An arginine stands out on this target: it sits on a helix beside several acidic residues, so one small patch offers both signs of charge. The target is the tetratricopeptide repeat protein 21A/21B N-terminal ARM repeat domain-containing protein from the tick Ixodes ricinus, and the chain used here may be only one domain of it. The binder is a nanobody, which reaches its target mainly through three loops, CDR1, CDR2 and CDR3.

Target sequence: MPEALFGKAKCFECSSELTKALEVINQAVVLYSGFVPALLEEMKIHLAMSDWDQMLDSCNRALSQDANCIEALVHIVLHLVCKNGDYKEGSDRLSELLLNLGKS
Starting nanobody sequence: QVQLVESGGGLVQPGGSLRLSCAASGSIVMFRSIGWYRQAPGEQRESVASMRTLGKANYADSVKGRFTISRDNAKNTVALQMNSLKPEDTAVYYCHAESRRSGRSYDYWGQGTQVTVSS

Here is the predicted structure of the unmutated complex.
Amino acid sequence: MPEALFGKAKCFECSSELTKALEVINQAVVLYSGFVPALLEEMKIHLAMSDWDQMLDSCNRALSQDANCIEALVHIVLHLVCKNGDYKEGSDRLSELLLNLGKS
Amino acid sequence: QVQLVESGGGLVQPGGSLRLSCAASGSIVMFRSIGWYRQAPGEQRESVASMRTLGKANYADSVKGRFTISRDNAKNTVALQMNSLKPEDTAVYYCHAESRRSGRSYDYWGQGTQVTVSS
Repeated sequence: MPEALFGKAKCFECSSELTKALEVINQAVVLYSGFVPALLEEMKIHLAMSDWDQMLDSCNRALSQDANCIEALVHIVLHLVCKNGDYKEGSDRLSELLLNLGKS
Repeated sequence: QVQLVESGGGLVQPGGSLRLSCAASGSIVMFRSIGWYRQAPGEQRESVASMRTLGKANYADSVKGRFTISRDNAKNTVALQMNSLKPEDTAVYYCHAESRRSGRSYDYWGQGTQVTVSS
């Protein structure tokens, strides 16, 4: 059951047991490969572990399922700013994101 | 180092269609923009189509309605669907990406793929 695996991963995250959280969420991602919430949780766990490359892989997979996935787009901005130090590009990306939200 | 590899070029009759593909060695969502340029013999390289990670695609006026750019973020590929091809579309087509690093803009180019539209 995807909700059970998701809930278990969240419990490990709350306990700061990130390796265990990742093991559980990876089971959900393997079983339900297009399930965006699990991909986003995996992304957040990788960020918490400072695994920037793995975080970006989860972002790419989430964006392949939903090209307008706001949370994934925000994590790309975090990568640009916090990992790469590309402050102007990160700011431009964030401004673009806010503009697209305003169009609705 | 960023690598861009084009494929899908060839010879086609007027009115025909081709689909170009560009494979990137890194995550294309990290580029400021990615797209296609073309260069005919004796001409300057010109933008054909481009897109950012979020937002609308941009097209040269000469190709609007005939060409469609699309992307696959998981596979790190960008495609150009070219319909209703004309002899004036004959050119070498280049995949192009732009990134910004440390306040500087960087351009990356593929090797190009030949498209020839002829009777």

Residues are numbered sequentially along each chain. The arginine is the target's R93, with E89, D92 and E96 close by in sequence and K88 adding another positive charge. Elsewhere the site offers greasy side chains, among them L56, L73, I76 and L97, and the polar N60. The structures and the binding outcomes below all come from computer prediction; they are sensible estimates, and nobody has measured them here. Each round mutates the best design so far, and a mutation is carried forward only if the variant ranks better.

Is the pair R32N and R100I, in CDR1 and CDR3, likely to strengthen binding?
Result: No, it probably weakens it, by a wide margin. In the starting model, the binder's R32 packs against the target's E89 and forms salt bridges with E89 and D92, while R100 forms another with D92. The pair removes both positive charges, which probably hurts beside those acids. The variant has no reliable modelled placement, so its own contacts are unknown, and the two mutations can't be judged separately.

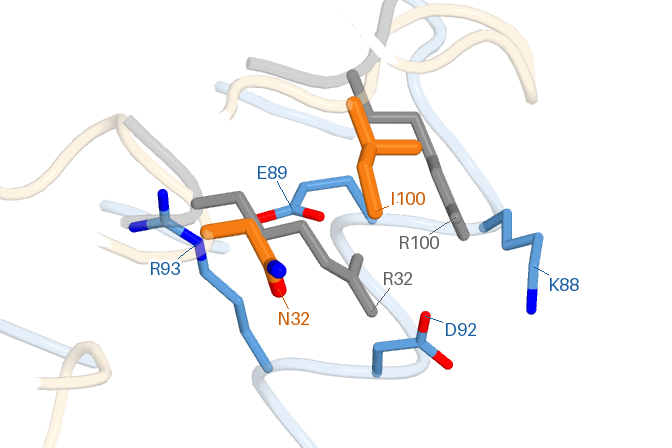
R32N and R100I in close-up, with the old side chains in gray, the new ones in orange and the target's K88, E89, D92 and R93 in blue. Each close-up shows one of several predicted models, with close polar atoms joined by dashes; the text goes by what most predictions agree on, which may be fewer bonds.

Where does the variant with F31Y in CDR1 and L54R in CDR2 land relative to the best design so far?
Result: Below it, far below, by prediction. The binder's F31 offers a backbone hydrogen bond to the target's R93, and L54 packs against L73, L97 and N100. Replacing a greasy leucine with a charged arginine plausibly suits that leucine-lined spot badly, but the round doesn't show how much each mutation contributes. The new contacts can't be read with confidence.

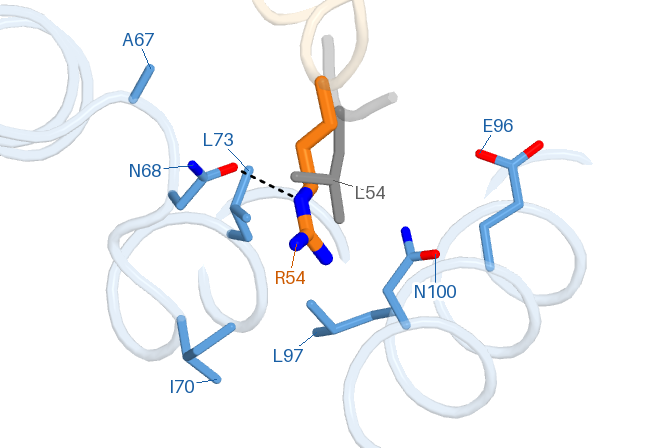
L54R in close-up, with the target's A67, N68, I70, L73, E96, L97 and N100.

Suppose someone swapped in F31Y together with T53N, in CDR1 and CDR2. Would that be an upgrade for binding?
Result: No, a predicted downgrade. F31 again contributes its backbone hydrogen bond to the target's R93, and the binder's T53 only just reaches L73 and R93. Such light contacts don't explain the loss, and the model gives no dependable picture of the variant. Which mutation matters more stays open here.

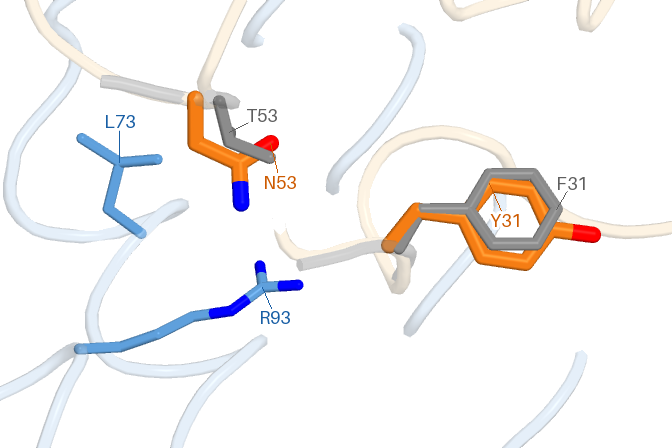
T53N and F31Y in close-up, with the target's L73 and R93.

Does the R32N variant, with this one CDR1 mutation, enhance binding of the binder to the target?
Result: No, it is predicted to reduce binding. R32 is the binder residue that packs on the target's E89 and pairs with both E89 and D92. Asparagine is polar but carries no charge, so those salt bridges can't form, which probably accounts for the loss. This mutation is therefore harmful by itself in the predictions, without R100I.

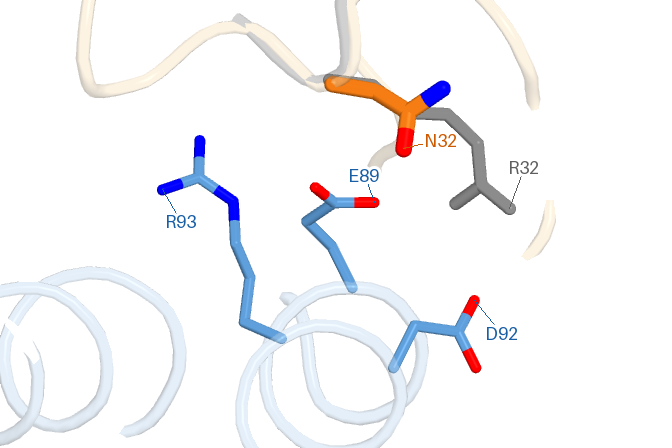
R32N in close-up, with the target's E89, D92 and R93.

Would V29A, in CDR1, be a gain or a loss for binding to the target?
Result: A loss, as modelled. The binder's V29 packs against the target's I76 and makes a backbone hydrogen bond to R93. Alanine is smaller, so it probably covers less of the greasy I76. Its actual contacts remain uncertain, because the variant's pose isn't trustworthy.

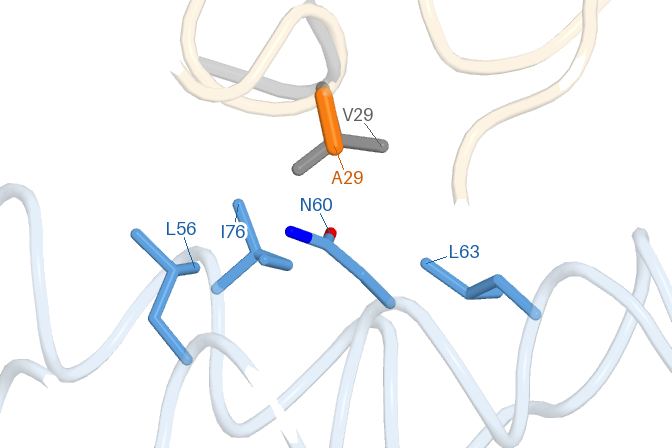
V29A in close-up, with the target's L56, N60, L63 and I76.

Is L54R, alone in CDR2, likely to strengthen binding?
Result: No, it probably weakens it. L54 is the binder's greasy contact with the target's L73 and L97, and it also packs on N100. A long, charged arginine is likely a poor replacement there. Tested without F31Y, the mutation still costs predicted affinity, though no confident set of new contacts is available.

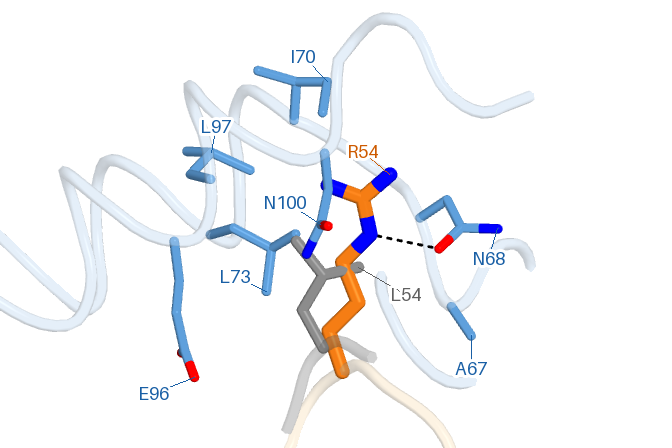
L54R in close-up, with the target's A67, N68, I70, L73, E96, L97 and N100.

Where does the variant carrying R32L in CDR1 and R52W in CDR2 land relative to the best design so far?
Result: Far below it, according to the prediction. The binder's R32 pairs with the target's E89 and D92; its R52 pairs with E96, although it also sits near the like-charged R93. Leucine and tryptophan carry no charge, so all of these salt bridges are given up, a likely reason for the drop. The two losses can't be divided between the mutations.

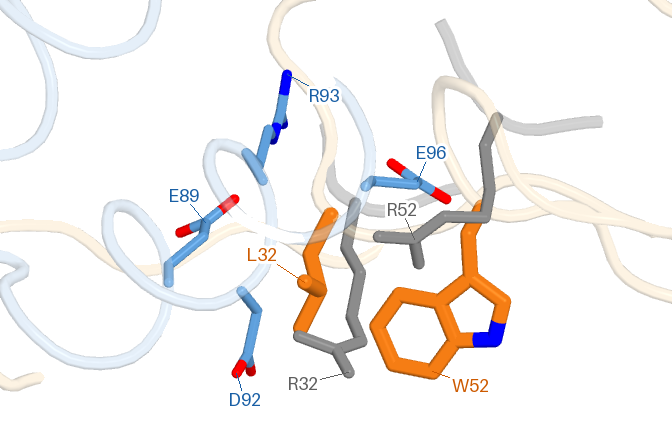
R32L and R52W in close-up, with the target's E89, D92, R93 and E96.

Suppose someone swapped in R100Q, in CDR3. Would that be an upgrade for binding?
Result: Yes, a predicted upgrade, and Q100 is carried forward. The binder's R100 had a salt bridge with the target's D92; Q100 packs on K88 instead. An uncharged side chain may simply sit more easily beside the positive K88. The gain isn't free of tension, since the binder's R32 now lies near K88 too, with like charges facing each other.

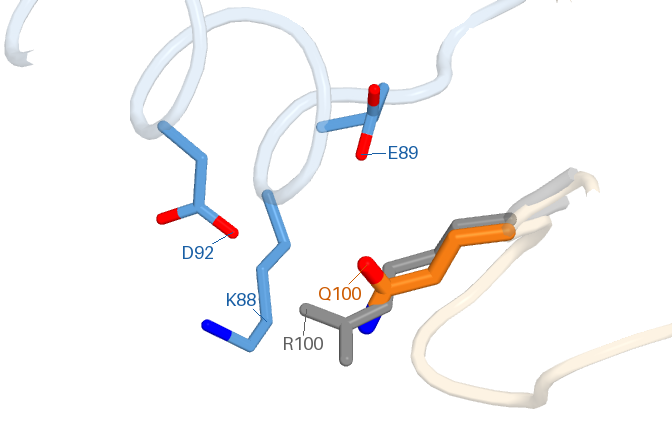
R100Q in close-up, with the target's K88, E89 and D92.

Does the V29T variant, mutated in CDR1, enhance binding of the binder to the target?
Result: Yes, it is predicted to enhance binding by a large margin, and T29 joins the best design so far. V29 packed on the target's I76, whereas T29 packs on N60 and hydrogen-bonds to it, keeping the backbone hydrogen bond to R93. Threonine is about valine's size but has a hydroxyl, which probably suits the polar N60. The binder's Q100 also comes to pack on E89.

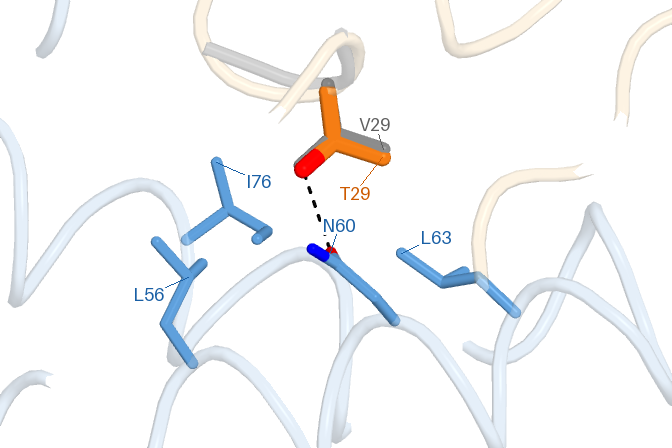
V29T in close-up, with the target's L56, N60, L63 and I76.

Would R32E, a charge reversal in CDR1, be a gain or a loss for binding to the target?
Result: A loss, and a large one by prediction. The binder's R32 packs on the target's E89 and pairs with E89 and D92, despite having K88 nearby. Glutamate would bring a negative charge towards those two acids, so repulsion is the likely problem. The variant's own pose is too uncertain to confirm it.

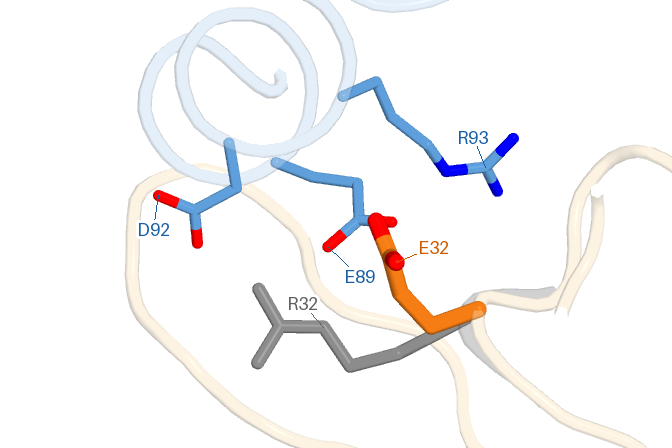
R32E in close-up, laid onto the earlier design's pose, with the target's E89, D92 and R93.

Is F31Y, alone in CDR1, likely to strengthen binding?
Result: No, it is probably neutral. The binder's residue 31 keeps its backbone hydrogen bond to the target's R93, a contact that doesn't depend on having phenylalanine's side chain. Q100's packing on E89 drops out of the model, with no clear effect on the ranking. The best design so far keeps F31.

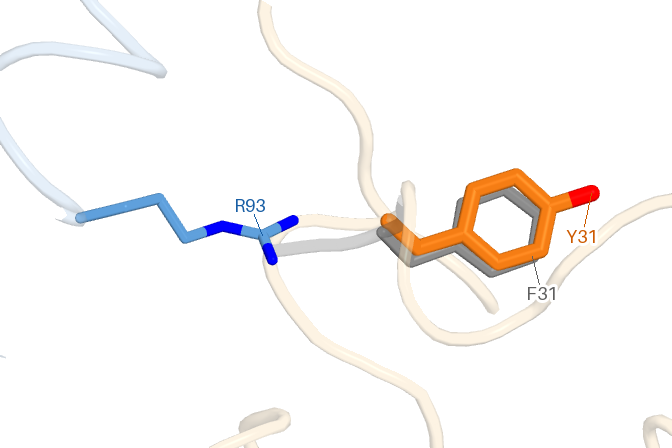
F31Y in close-up, with the target's R93.

Where does the variant with F31L in CDR1 and L54E in CDR2 land relative to the best design so far?
Result: Below it, by a large predicted margin. The binder's L54 now packs on the target's L73, E96, L97 and N100, while F31 holds R93 through its backbone. Glutamate would place a negative charge among leucines and near the acidic E96, a probable handicap. F31L was not tried alone, however, and the variant's contacts are unresolved.

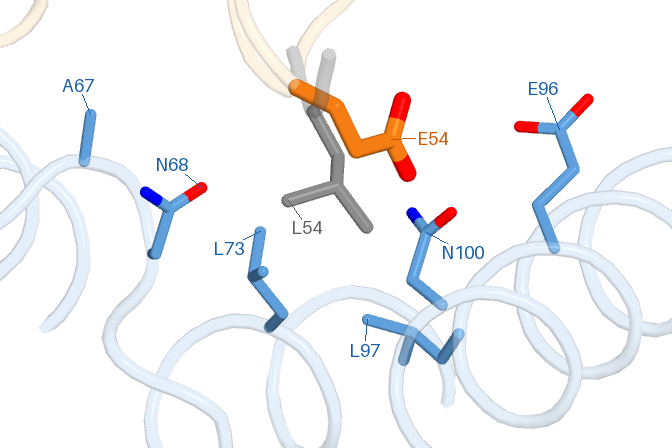
L54E in close-up, with the target's A67, N68, L73, E96, L97 and N100.

Suppose someone swapped in S102A, in CDR3. Would that be an upgrade for binding?
Result: No, more of a wash, in the model's estimate. The binder's S102 lies at the edge of the interface, only grazing the target's D86, and A102 does the same. Removing a hydroxyl that does so little probably changes little. S102 stays.

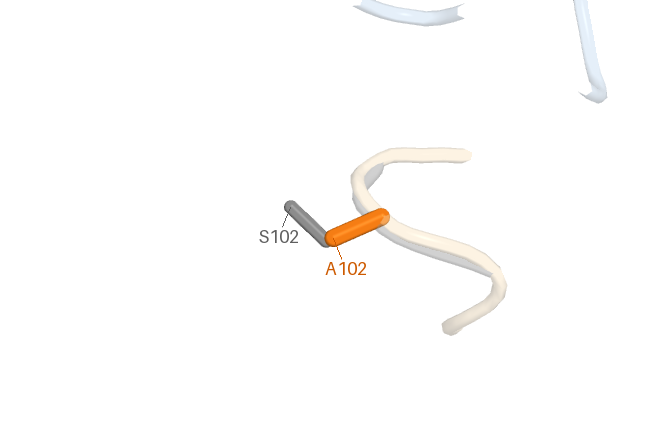
S102A in close-up, with no target residue close enough to be drawn.

Does the T53D variant, mutated in CDR2, enhance binding of the binder to the target?
Result: No, it is predicted to reduce binding severely. The binder's T53 makes only light contact with the target's A67, L73 and R93. An acid might be expected to welcome R93, yet the prediction goes the other way; a charge beside the greasy A67 and L73 may be costly. The known contacts don't settle the matter, and the variant's pose is unreliable.

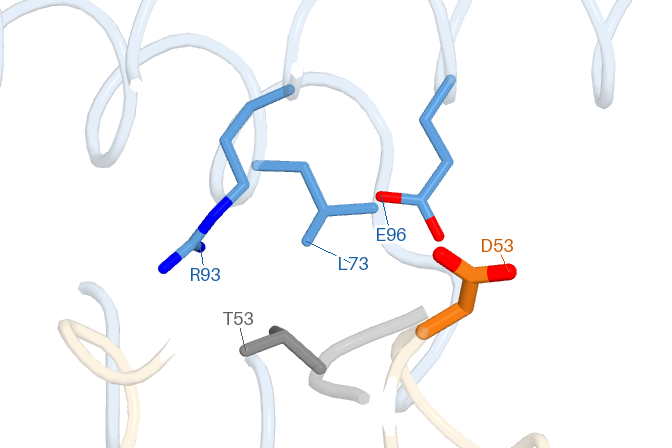
T53D in close-up, laid onto the earlier design's pose, with the target's L73, R93 and E96.

Would S27Y, in CDR1, be a gain or a loss for binding to the target?
Result: A loss, predicted to be large. The binder's S27 packs on the target's L56 and hydrogen-bonds to N60. Y27 packs on L56, D57 and N60 but loses that hydrogen bond, and T29 no longer packs on N60. R52 gains a salt bridge with E89 and packing on E96, which evidently doesn't compensate. The bulky ring probably disturbs a spot that suits a small residue.

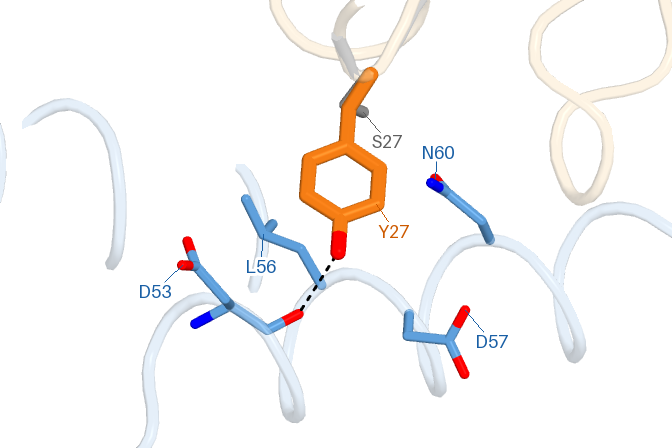
S27Y in close-up, with the target's D53, L56, D57 and N60.

Is Q100E, in CDR3, likely to strengthen binding?
Result: No, it probably weakens it. The binder's Q100 packs on the target's E89; E100 packs on K88 but brings its negative charge close to E89 and D92. Repulsion from those acids likely outweighs any attraction to K88. Neutral Q100 remains in place.

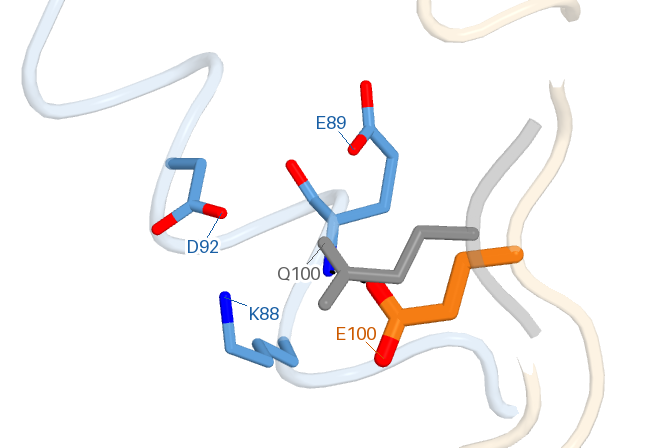
Q100E in close-up, with the target's K88, E89 and D92.

Where does the variant with T29A and R32Y, both in CDR1, land relative to the best design so far?
Result: Far below it, by prediction. The binder's T29 hydrogen-bonds to the target's N60 and packs on it, while R32 pairs with E89 and D92. Alanine lacks the hydroxyl and tyrosine lacks the positive charge, so both probably give up useful contacts. Their shares can't be separated, nor can the new pose be trusted.

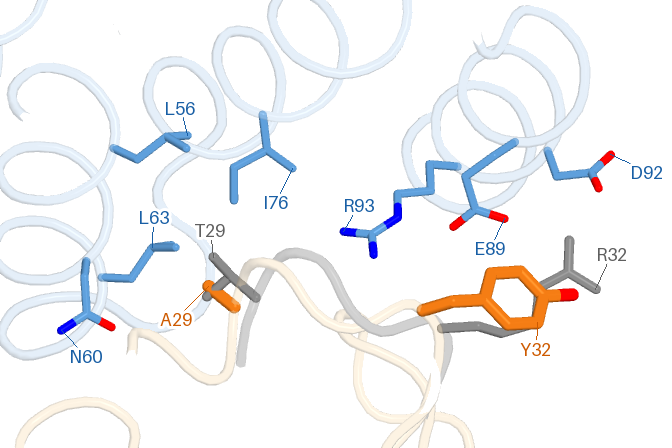
T29A and R32Y in close-up, with the target's L56, N60, L63, I76, E89, D92 and R93.

Suppose someone swapped in M30L and F31E, neighbours in CDR1. Would that be an upgrade for binding?
Result: Yes, a predicted upgrade, and both mutations are carried forward. The binder's L30 packs on the target's L56, H79 and L80 just as M30 did, and both positions keep their backbone hydrogen bonds to R93. The listed contacts are unchanged, so they don't explain the gain, and neither mutation can claim it alone.

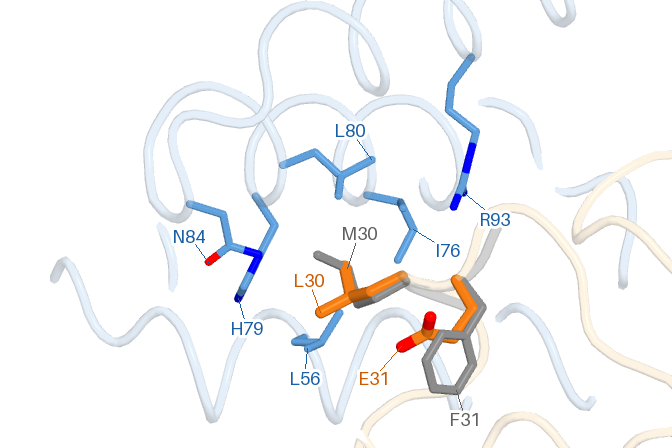
M30L and F31E in close-up, with the target's L56, I76, H79, L80, N84 and R93.

Does the variant with R32G in CDR1 and L54H in CDR2 enhance binding of the binder to the target?
Result: No, it is predicted to reduce binding by a wide margin. The binder's R32 pairs with the target's E89 and D92, and L54 packs on N68, L73, E96, L97 and N100. Glycine has no side chain to reach the acids, and histidine is more polar than leucine, so both changes plausibly hurt. The combined result doesn't apportion the damage, and no firm pose shows what replaces the old contacts.

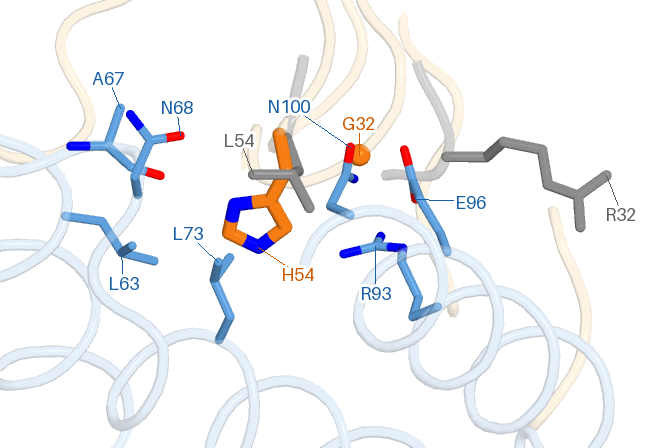
L54H and R32G in close-up, laid onto the earlier design's pose, with the target's L63, A67, N68, L73, R93, E96 and N100.

The best design overall therefore carries V29T, M30L, F31E and R100Q, and it is predicted to bind far better than the starting nanobody.

Final nanobody sequence: QVQLVESGGGLVQPGGSLRLSCAASGSITLERSIGWYRQAPGEQRESVASMRTLGKANYADSVKGRFTISRDNAKNTVALQMNSLKPEDTAVYYCHAESQRSGRSYDYWGQGTQVTVSS

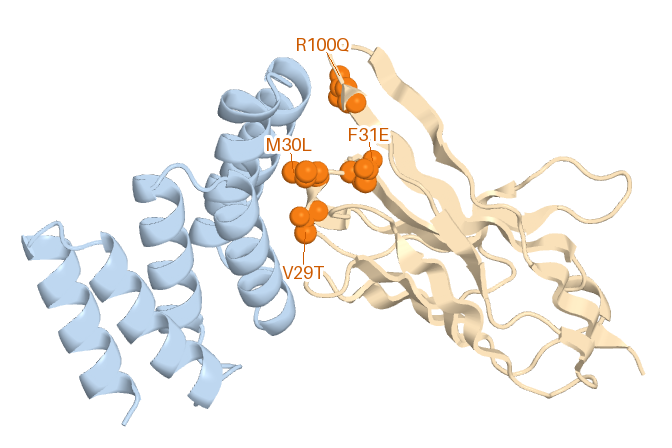
The whole final complex, with the target in pale blue, the binder in pale orange and the side chains that differ from the start as orange spheres.

What does this target want from a binder? At binder position 32, the predictions favor a positive charge facing the target's E89 and D92: every replacement tried there ranks lower, although only asparagine and glutamate were tested alone. At 54 they favor a greasy side chain against L73 and L97; arginine alone is worse, and glutamate and histidine fail in company with other mutations. At 29 they favor a threonine-sized residue with a hydroxyl for N60, and at 27 a small serine rather than a bulky tyrosine.

Position 100 does best with a neutral, polar glutamine between K88 and the acids. Position 30 suits a greasy residue against L56, H79 and L80. Position 31 holds R93 through its backbone, so its side chain seems freer: tyrosine is neutral, and glutamate appears in an improved pair. R52 pairs with E96 and looks worth keeping, though its only replacement came alongside R32L. T53 is best left alone, since aspartate ranks far worse, for reasons the contacts leave unclear. S102 tolerates alanine.

Beyond the loops, the binder's framework residues D72, N73 and A74 contact R61, L63 and S64 in the final model, but none was mutated, so their importance is untested. Overall, the predictions advise against negative charge facing E89 and D92, and against charge in the leucine-lined spot beneath L54.